# Nanobody variants against an ABM domain-containing protein

The target is an ABM domain-containing protein from Alphaproteobacteria.

Target sequence: MSKPIIETVTFKLNDNVTRADFVAAAKKMSPWVESREGFIHRRLSCGEDGTWIEHIHWANMDAAKAAAAEIGNAPGNANFLSAIN

Starting nanobody, numbered sequentially rather than by an antibody scheme: DVQLVESGGGLVQPGGSLRLSCAASGFTFSGYFLGWFRQAPGKEREFIGAISGNSFRIYYEVSEKGRFTISRDNSKNTLYLQMNSLRPEDTAVYYCAAEHISRGIGDPEYWGQGTLVTVSS

Structure prediction before any mutation:
């Protein structure tokens, strides 16, 4: 029986990436991530020290694994992925 | 030879805290996803959470509701589980597990022997 999973990704941005550009890249990625089987919810936040935290809720671990395997294959995700240090 | 050895289990009162450790040897620690599982008497082993080799990605099963924190220290080849606000339902044998980063999470290659946590007044 599958159980819901929270995926937490912690990262910094590359030096040349502004907050506004990164937020735009994250929004451009939204249609892809929201269409993944088992997707429930996504939250992106930035802490006081410039550390970004992305939380994604998945219906189960298989859903999280499948999305991780495919995230680099979707062209609309490129700006988001390239911005992360 | 691969070894995973859990420690830190014991008897604790409801509402208490406990920190489990898992000392690893016999493999390149940073190249593995590490996870915590538990098994209560008469129940199937259940996933608690996992952490990637560089700690960038951490997974938690939702039912913990923020009470448990996973961390690792690659310089000491050690995985940790900080458990707060413990309840009698958390009574179980706690296992650490390792799976090579190329294989993903959910099908561990290596398991420890377990450490017993008993939450009781």
């Amino acid at each position: 029986m599958s159980k819901p999973i929270i995926e937490t990704v912690t990262f910094k941005l590359n030096d040349n990436v502004t907050r506004a550009d990164f937020v735009a890249a994250a929004k451009k990625m939204s249609p892809w991530v929201e269409s993944r089987e088992g997707f429930i919810h996504r939250r992106l936040s930035c802490g006081e020290d410039g550390t970004w935290i992305e939380h994604i809720h998945w219906a189960n671990m298989d859903a999280a694994k499948a999305a991780a395997a495919e995230i680099g294959n979707a062209p609309g995700n490129a700006n988001f992925l390239s911005a992360i240090n | 030879d691969v070894q995973l050895v859990e420690s830190g289990g014991g008897l604790v009162q409801p509402g208490g805290s406990l920190r489990l450790s898992c000392a690893a040897s016999g493999f390149t620690f940073s190249g593995y996803f590490l996870g915590w599982f538990r098994q209560a008497p008469g129940k199937e082993r259940e996933f608690i959470g996992a952490i990637s080799g560089n700690s960038f990605r951490i997974y938690y099963e939702v039912s913990e509701k923020g009470r448990f924190t996973i961390s690792r220290d690659n310089s000491k080849n050690t995985l940790y589980l900080q458990m707060n606000s413990l309840r009698p339902e958390d009574t179980a044998v706690y296992y650490c597990a390792a799976e090579h980063i190329s294989r993903g999470i959910g099908d561990p290659e290596y398991w420890g022997q377990g450490t017993l946590v008993t939450v009781s007044s």

All structures and binding effects described here are computed, and none has been measured.

## CDR2 and the target strand

What happens with Ile58→Asn in the binder's CDR2?

Prediction: Computed binding goes down, so the starting design remains the template, the best design so far on which each variant is built. Ile58 makes a backbone-to-backbone hydrogen bond with Thr8, in a strand of the target. The Asn variant cannot be placed reliably on the target, so there are no new contacts to explain the loss.

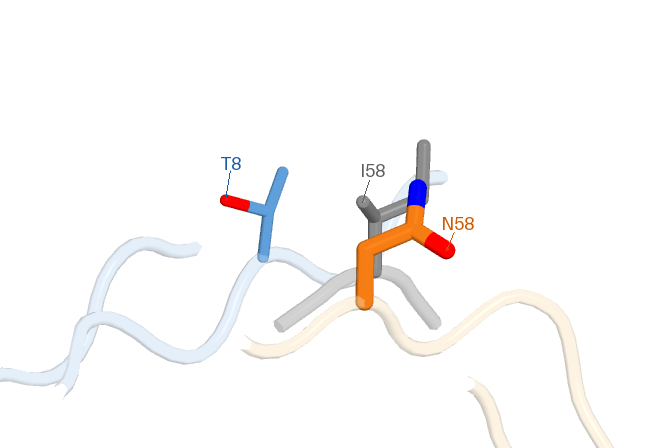
Ile58→Asn beside target Thr8, with the old side chain in gray, the new one in orange and the target in blue. In every panel, a dashed line is a polar contact in that particular model; the text counts only contacts that most of the models share.

How does the binder respond to Phe56→Met, also in CDR2?

Prediction: Computed binding goes up, and this variant becomes the template. Met56 keeps the main-chain hydrogen bond that Phe56 makes with target Thr10 and adds packing against target Phe11. A flexible nonpolar chain may fit here more easily than a rigid ring. Elsewhere, binder Tyr59 gains a hydrogen bond to target Glu7, and binder Lys65 meets target Ile6.

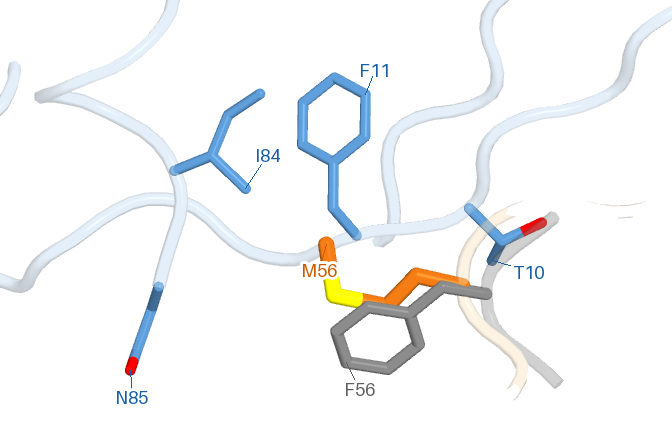
Phe56→Met with target Thr10, Phe11, Ile84 and Asn85.

What does Ile58→Thr do in CDR2?

Prediction: Computed binding holds level, and the template keeps Ile58. Threonine preserves the backbone bond to target Thr8, an interaction that needs no particular side-chain atoms. Contacts appear elsewhere, including binder Arg57 with target Val9 and binder Val62 with target His57, but they bring no clear advantage.

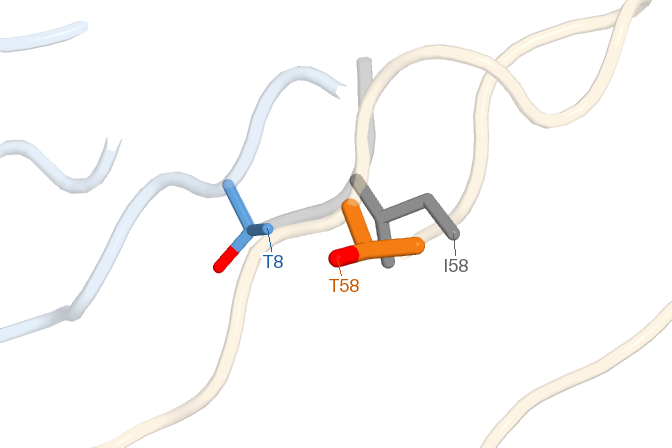
Ile58→Thr next to target Thr8.

## CDR3 and the target helix

What follows from adding a side chain in CDR3 with Gly106→Val?

Prediction: The edit is computed to be neutral and is not carried forward. Gly106 only grazes Met61 in the target's helix, whereas valine packs against it. Binder Tyr59 meanwhile loses its hydrogen bond to target Glu7, so the gain and the loss may offset each other.

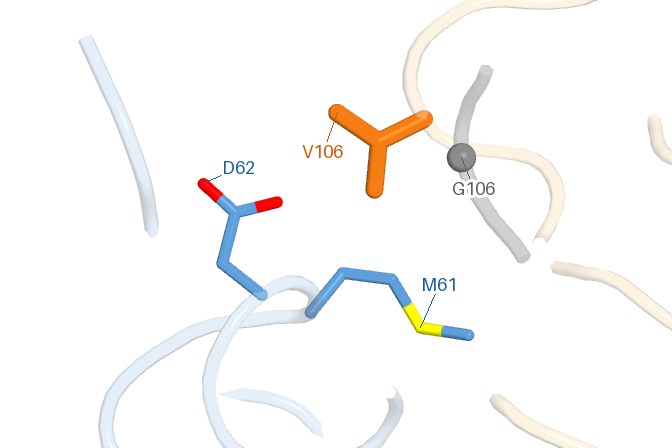
Gly106→Val with target Met61 and Asp62.

Does shortening the neighboring side chain, Ile105→Val, matter?

Prediction: This variant is an equivalent predicted binder, and the template stands. Like isoleucine, valine is branched and nonpolar, and it still rests against target Met61. Its backbone gains a hydrogen bond to target Lys65, while the bond between binder Tyr59 and target Glu7 drops out.

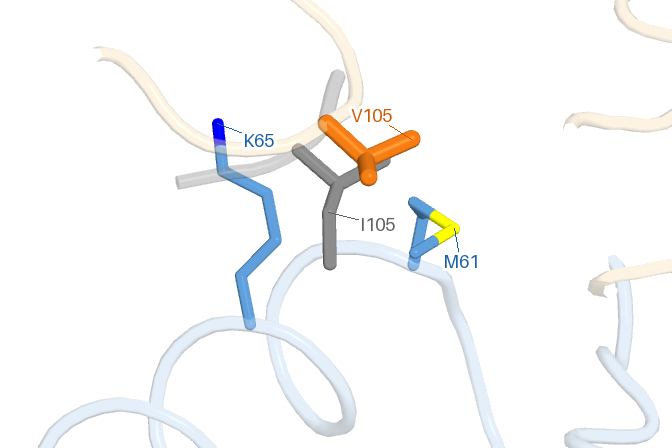
Ile105→Val with target Met61 and Lys65.

What is the effect of a positive charge in CDR3, Gly104→Lys?

Prediction: The edit is expected neither to help nor to hurt, so Gly104 stays. Neither glycine nor lysine holds a lasting contact with the target, which suggests that the new charge has no partner. Binder Ile105 loses its packing on target Met61 without evident cost.

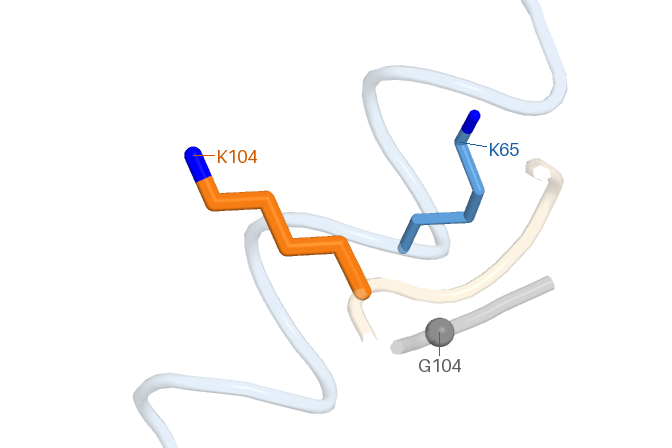
Gly104→Lys with target Lys65.

How do the CDR3 edits Ser102→Phe and Ile105→Pro fare together?

Prediction: The variant is a better predicted binder, and both edits enter the template. Ser102 has no stable contact, but Phe102 lies against target Met61, Lys65 and Ala68, whose nonpolar portions can suit an aromatic ring. Position 105 moves from target Met61 to Asp62 and Ala66, and the backbone of binder Gly106 gains hydrogen bonds to target Asp62 and Lys65. Proline may steady the loop along the helix, though this variant alone cannot divide the credit.

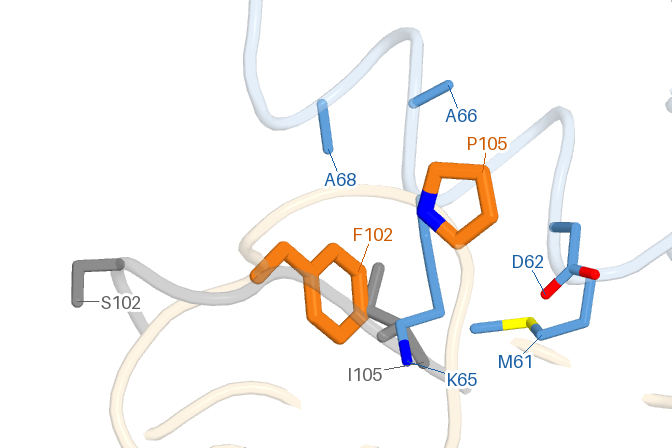
Ser102→Phe and Ile105→Pro with target Met61, Asp62, Lys65, Ala66 and Ala68, the old binder overlaid on the new pose.

## Side chains along the strand and helix

What comes of trading charge for an aromatic ring in CDR2, Arg57→Trp?

Prediction: The edit is computed to be unfavorable, and Arg57 is retained. Arginine forms a salt bridge with target Glu7 and leans on target Val9. Tryptophan covers the same residues but cannot pair with the negative charge, a likely reason for the decline. The backbone bond from binder Gly106 to target Asp62 also disappears.

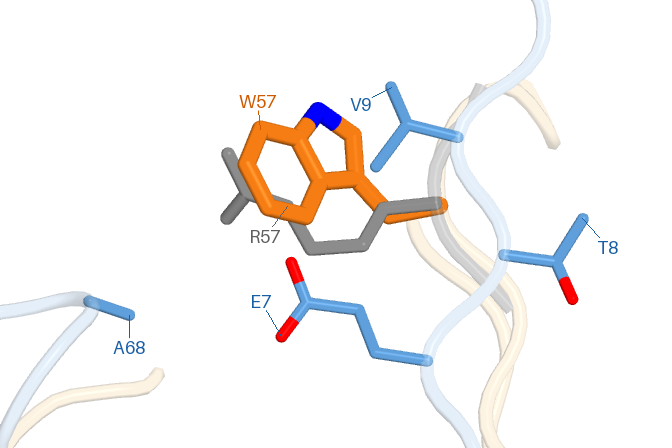
Arg57→Trp with target Glu7, Thr8, Val9 and Ala68.

What does Pro105→Gln change in CDR3?

Prediction: Computed binding is about the same, and the template keeps proline. Pro105 sits against target Asp62 and Ala66, while glutamine only brushes Asp62, and binder Gly106 loses its bond to that aspartate. With Phe102 present, the proline ring and these contacts appear dispensable.

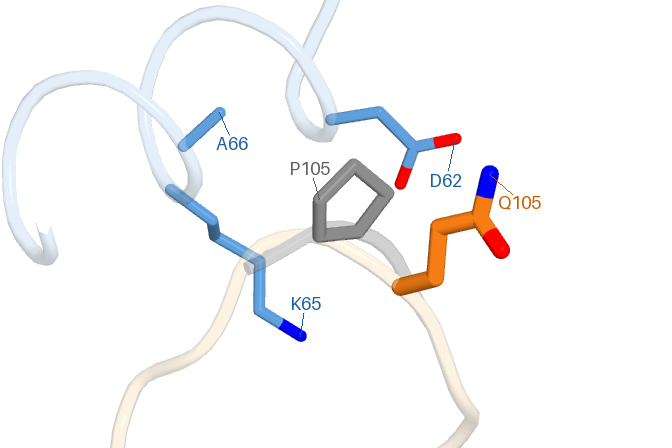
Pro105→Gln with target Asp62, Lys65 and Ala66.

How does a long, charged side chain fare in CDR2, with Ile58→Lys?

Prediction: Computed binding shows no real change, and the edit is set aside. The main-chain bond to target Thr8 persists, as it does with threonine. Position 58 seems to tolerate quite different side chains provided the backbone pairing survives. Asparagine, which generally favors strand conformations less, may fail that condition.

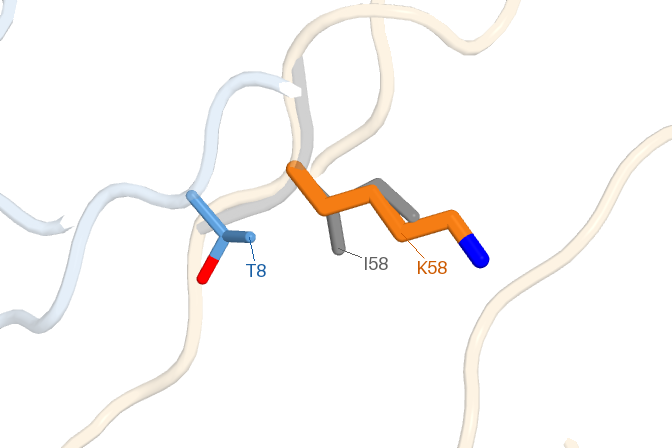
Ile58→Lys alongside target Thr8.

What results from enlarging a small CDR2 residue, Ala50→Val?

Prediction: The edit is expected to hurt, so Ala50 stays. Alanine has no steady contact here, and valine only just reaches target Met61. The larger changes lie in CDR3: binder Glu99 loses its salt bridge with target Lys65, Phe102 leaves target Ala68, and Pro105 exchanges target Asp62 for Met61. The added bulk may push that loop out of position.

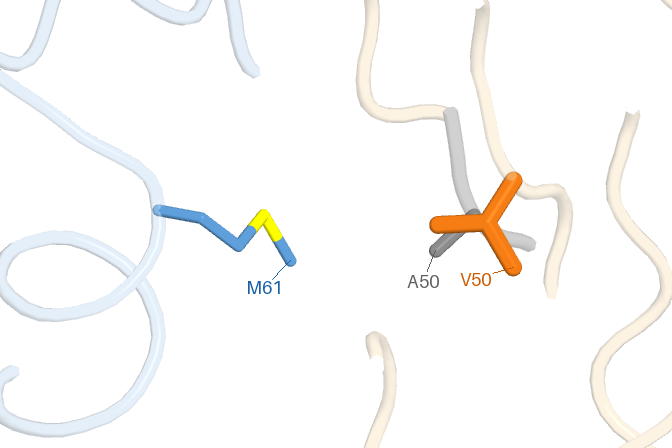
Ala50→Val near target Met61.

What happens when Phe102→Ser restores the starting residue in CDR3?

Prediction: This is a poorer predicted binder, and the template is unchanged. Serine gives up the ring's packing on target Met61, Lys65 and Ala68. Binder Pro105 slips from target Asp62 and Ala66 to Met61, and the salt bridge from binder Glu99 to target Lys65 breaks. Because proline is still present, this variant isolates a contribution from Phe102.

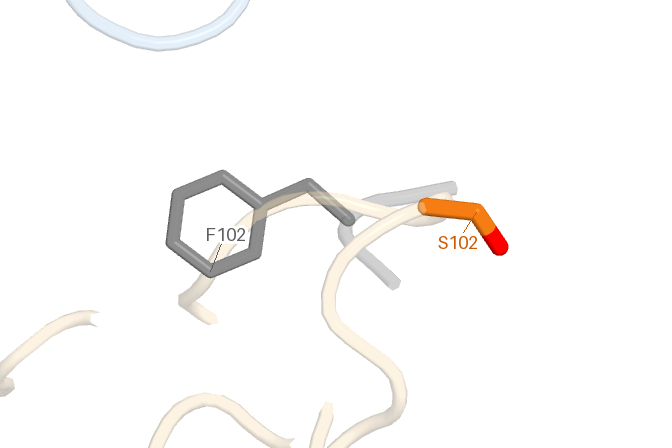
Phe102→Ser, with the old binder superimposed on the new pose and no target residue near enough to draw.

And what of a flexible nonpolar chain at that position, Phe102→Met?

Prediction: Computed binding goes down, and Phe102 remains. Methionine finds no lasting hold on the helix, and binder Glu99 and Pro105 lose the same contacts as with serine. Nonpolar character alone therefore seems insufficient in this template, where the ring's shape may help seat the whole loop.

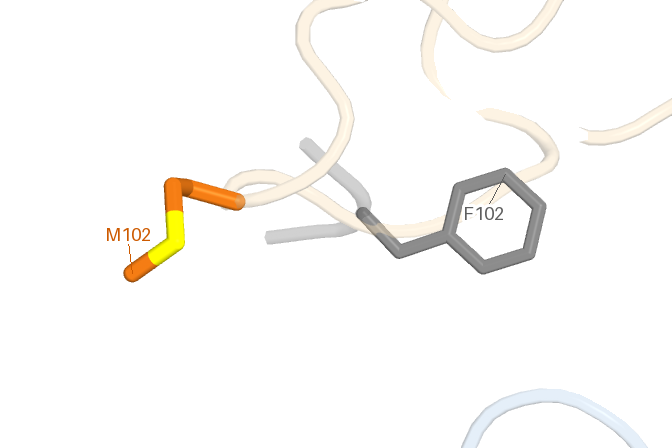
Phe102→Met, with the old binder laid over the new pose and no target residue within drawing range.

## The CDR loops around target Met61 and Lys65

What does Phe33→Leu do in CDR1?

Prediction: The edit is computed to be favorable and joins the template. Phe33 makes no consistent contact, whereas Leu33 packs against target Lys65, as binder Glu99 now does too. A lysine offers a hydrocarbon stem as well as a charged tip, and leucine may fit beside that stem more readily. Binder Phe102 gives up target Met61 and Lys65 but keeps Ala68.

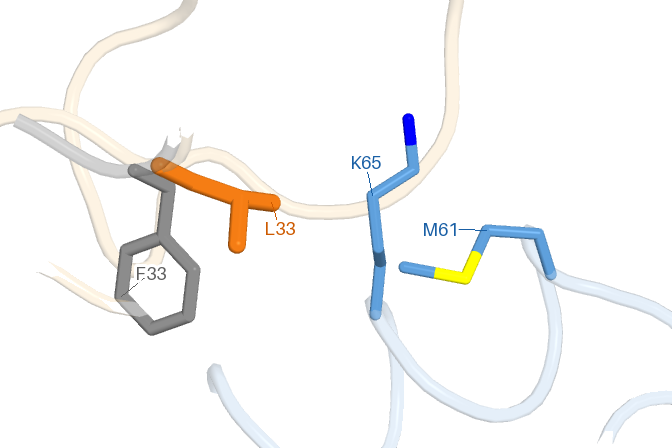
Phe33→Leu with target Met61 and Lys65.

How does the CDR3 pair Phe102→Val and Asp107→Leu compare with the template?

Prediction: It gives a comparable predicted binder, and neither edit is kept. Val102 skims target Ala69 in place of the ring's contact with Ala68, and position 107 has no steady partner before or after. Phe102 may matter less once Leu33 covers target Lys65, but valine is not tested alone, so compensation by Leu107 remains possible.

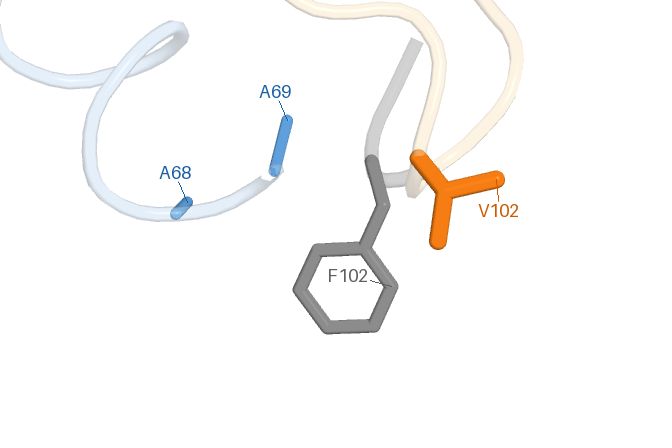
Phe102→Val with target Ala68 and Ala69.

What is the combined effect of Ala50→Val in CDR2 and Pro105→Thr in CDR3?

Prediction: Computed binding goes down sharply, and the template stands. Position 50 has only a glancing contact with target Met61 either way. Thr105 loses proline's packing on target Asp62 and Ala66 and scarcely reaches Lys65. Binder Glu99 stops packing on target Lys65 and binder Gly106 loses its bond to target Asp62, although binder Arg57 adds packing on target Glu7. Val50 alone is unfavorable in an earlier template, but each edit's share of this larger loss is unknown.

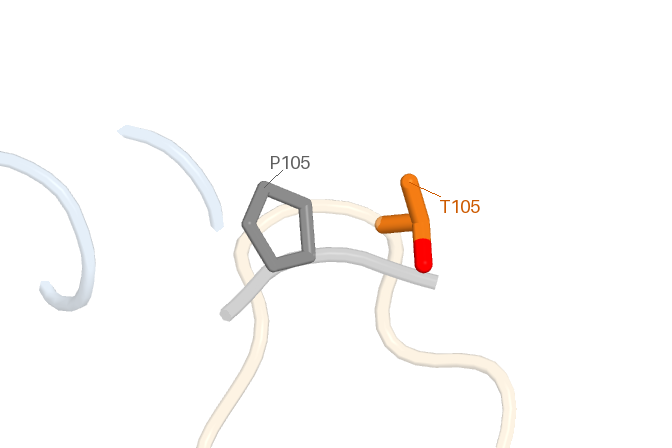
Pro105→Thr, with the old binder overlaid on the new pose and no target residue close enough to show.

## CDR2 and the edge of the interface

What happens with Tyr59→Val in CDR2?

Prediction: The variant is a poorer predicted binder, so Tyr59 is kept. Tyrosine spans Glu7 on the target's strand and Met61 and Ala64 on its helix. Valine contacts target Ile5, Glu7 and Met61 but no longer Ala64, and added packing of binder Arg57 on Glu7 does not compensate. The longer aromatic side chain probably fills the space between strand and helix better.

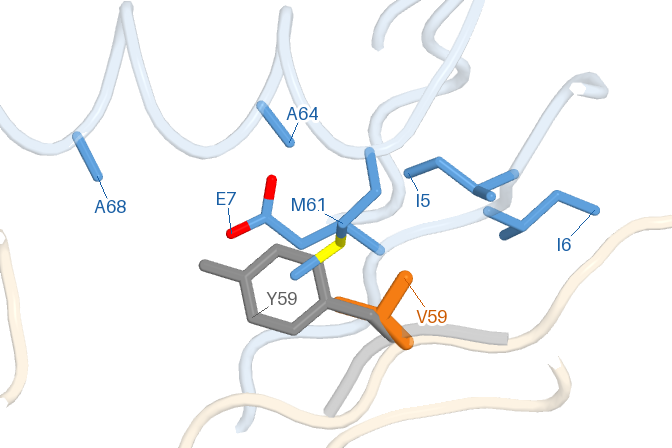
Tyr59→Val among target Ile5, Ile6, Glu7, Met61, Ala64 and Ala68.

How do Met56→Gln in CDR2 and Asp107→Phe in CDR3 act together?

Prediction: The pair is computed to be neutral and is not adopted. Gln56 preserves the backbone bond to target Thr10 and replaces packing on target Phe11 with a hydrogen bond to the backbone of target Asn85. That may be an even trade, though the edit is not isolated. Phe107, like aspartate, has no settled contact.

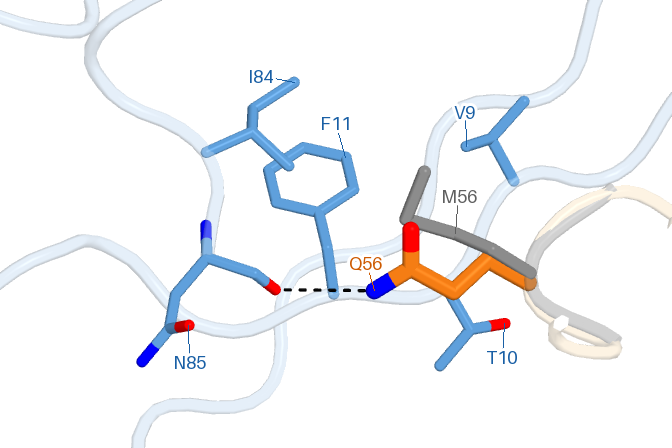
Met56→Gln with target Val9, Thr10, Phe11, Ile84 and Asn85.

What does removing a CDR3 charge with Asp107→Ala do on its own?

Prediction: Computed binding is essentially unchanged, and Asp107 stays. Neither residue engages the target steadily. Together with the variants carrying leucine or phenylalanine here, this suggests that position 107 contributes little to the interface.

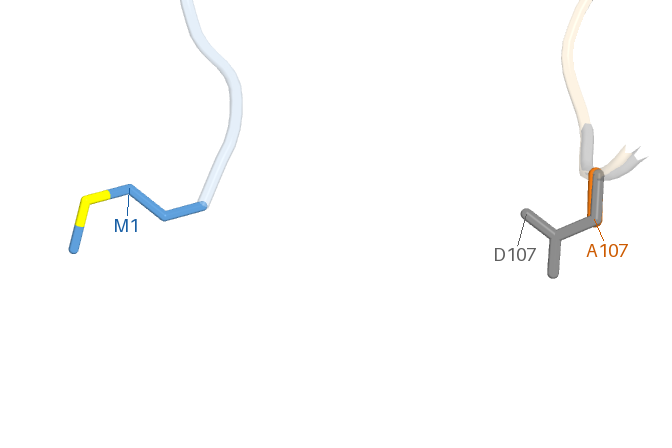
Asp107→Ala with target Met1.

## The whole interface

The best design overall carries Phe33→Leu, Phe56→Met, Ser102→Phe and Ile105→Pro. It is a far better predicted binder than the starting nanobody, and its interface is modelled with confidence.

Its sequence: DVQLVESGGGLVQPGGSLRLSCAASGFTFSGYLLGWFRQAPGKEREFIGAISGNSMRIYYEVSEKGRFTISRDNSKNTLYLQMNSLRPEDTAVYYCAAEHIFRGPGDPEYWGQGTLVTVSS

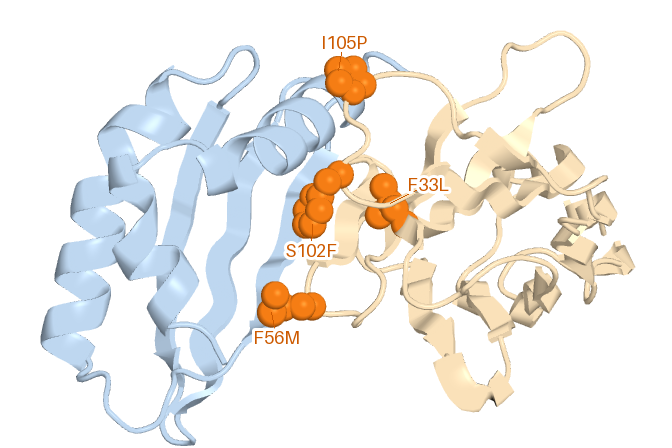
The whole complex, with the target in pale blue, the binder in pale orange and the side chains that differ from the start as orange spheres.

## What this target wants from a binder

The predictions favor a binder that pairs its backbone with the target's N-terminal stretch. Binder positions 56, 58, 60 and 62 hydrogen-bond to target Thr10, Thr8, Ile6 and Pro4, respectively. Framework residues support this pairing, with binder Phe47 against target Ile5 and Met61, and binder Glu61 against target Lys3.

Along the strand, the models prefer flexible methionine to phenylalanine at binder position 56, and accept glutamine in a paired variant. They favor a positive side chain at 57 for target Glu7, and a large aromatic one at 59 to reach the helix. Position 58 takes isoleucine, threonine or lysine about equally.

On the helix, the favored arrangement centers on target Lys65, which receives nonpolar packing from binder Leu33, a salt bridge from Glu99 and a backbone hydrogen bond from Gly106. Binder Phe102 and Pro105 extend the contact to target Ala68, Asp62 and Ala66. The ring at 102 matters in the template without Leu33 and may matter less with it, while proline can give way to glutamine in the template tested.

The edits to avoid, by these predictions, are Ile58→Asn, Arg57→Trp, Tyr59→Val, Phe102→Ser, Phe102→Met and Ala50→Val, the last especially in combination with Pro105→Thr. The replacements tried at binder positions 104, 106 and 107 offer no computed gain.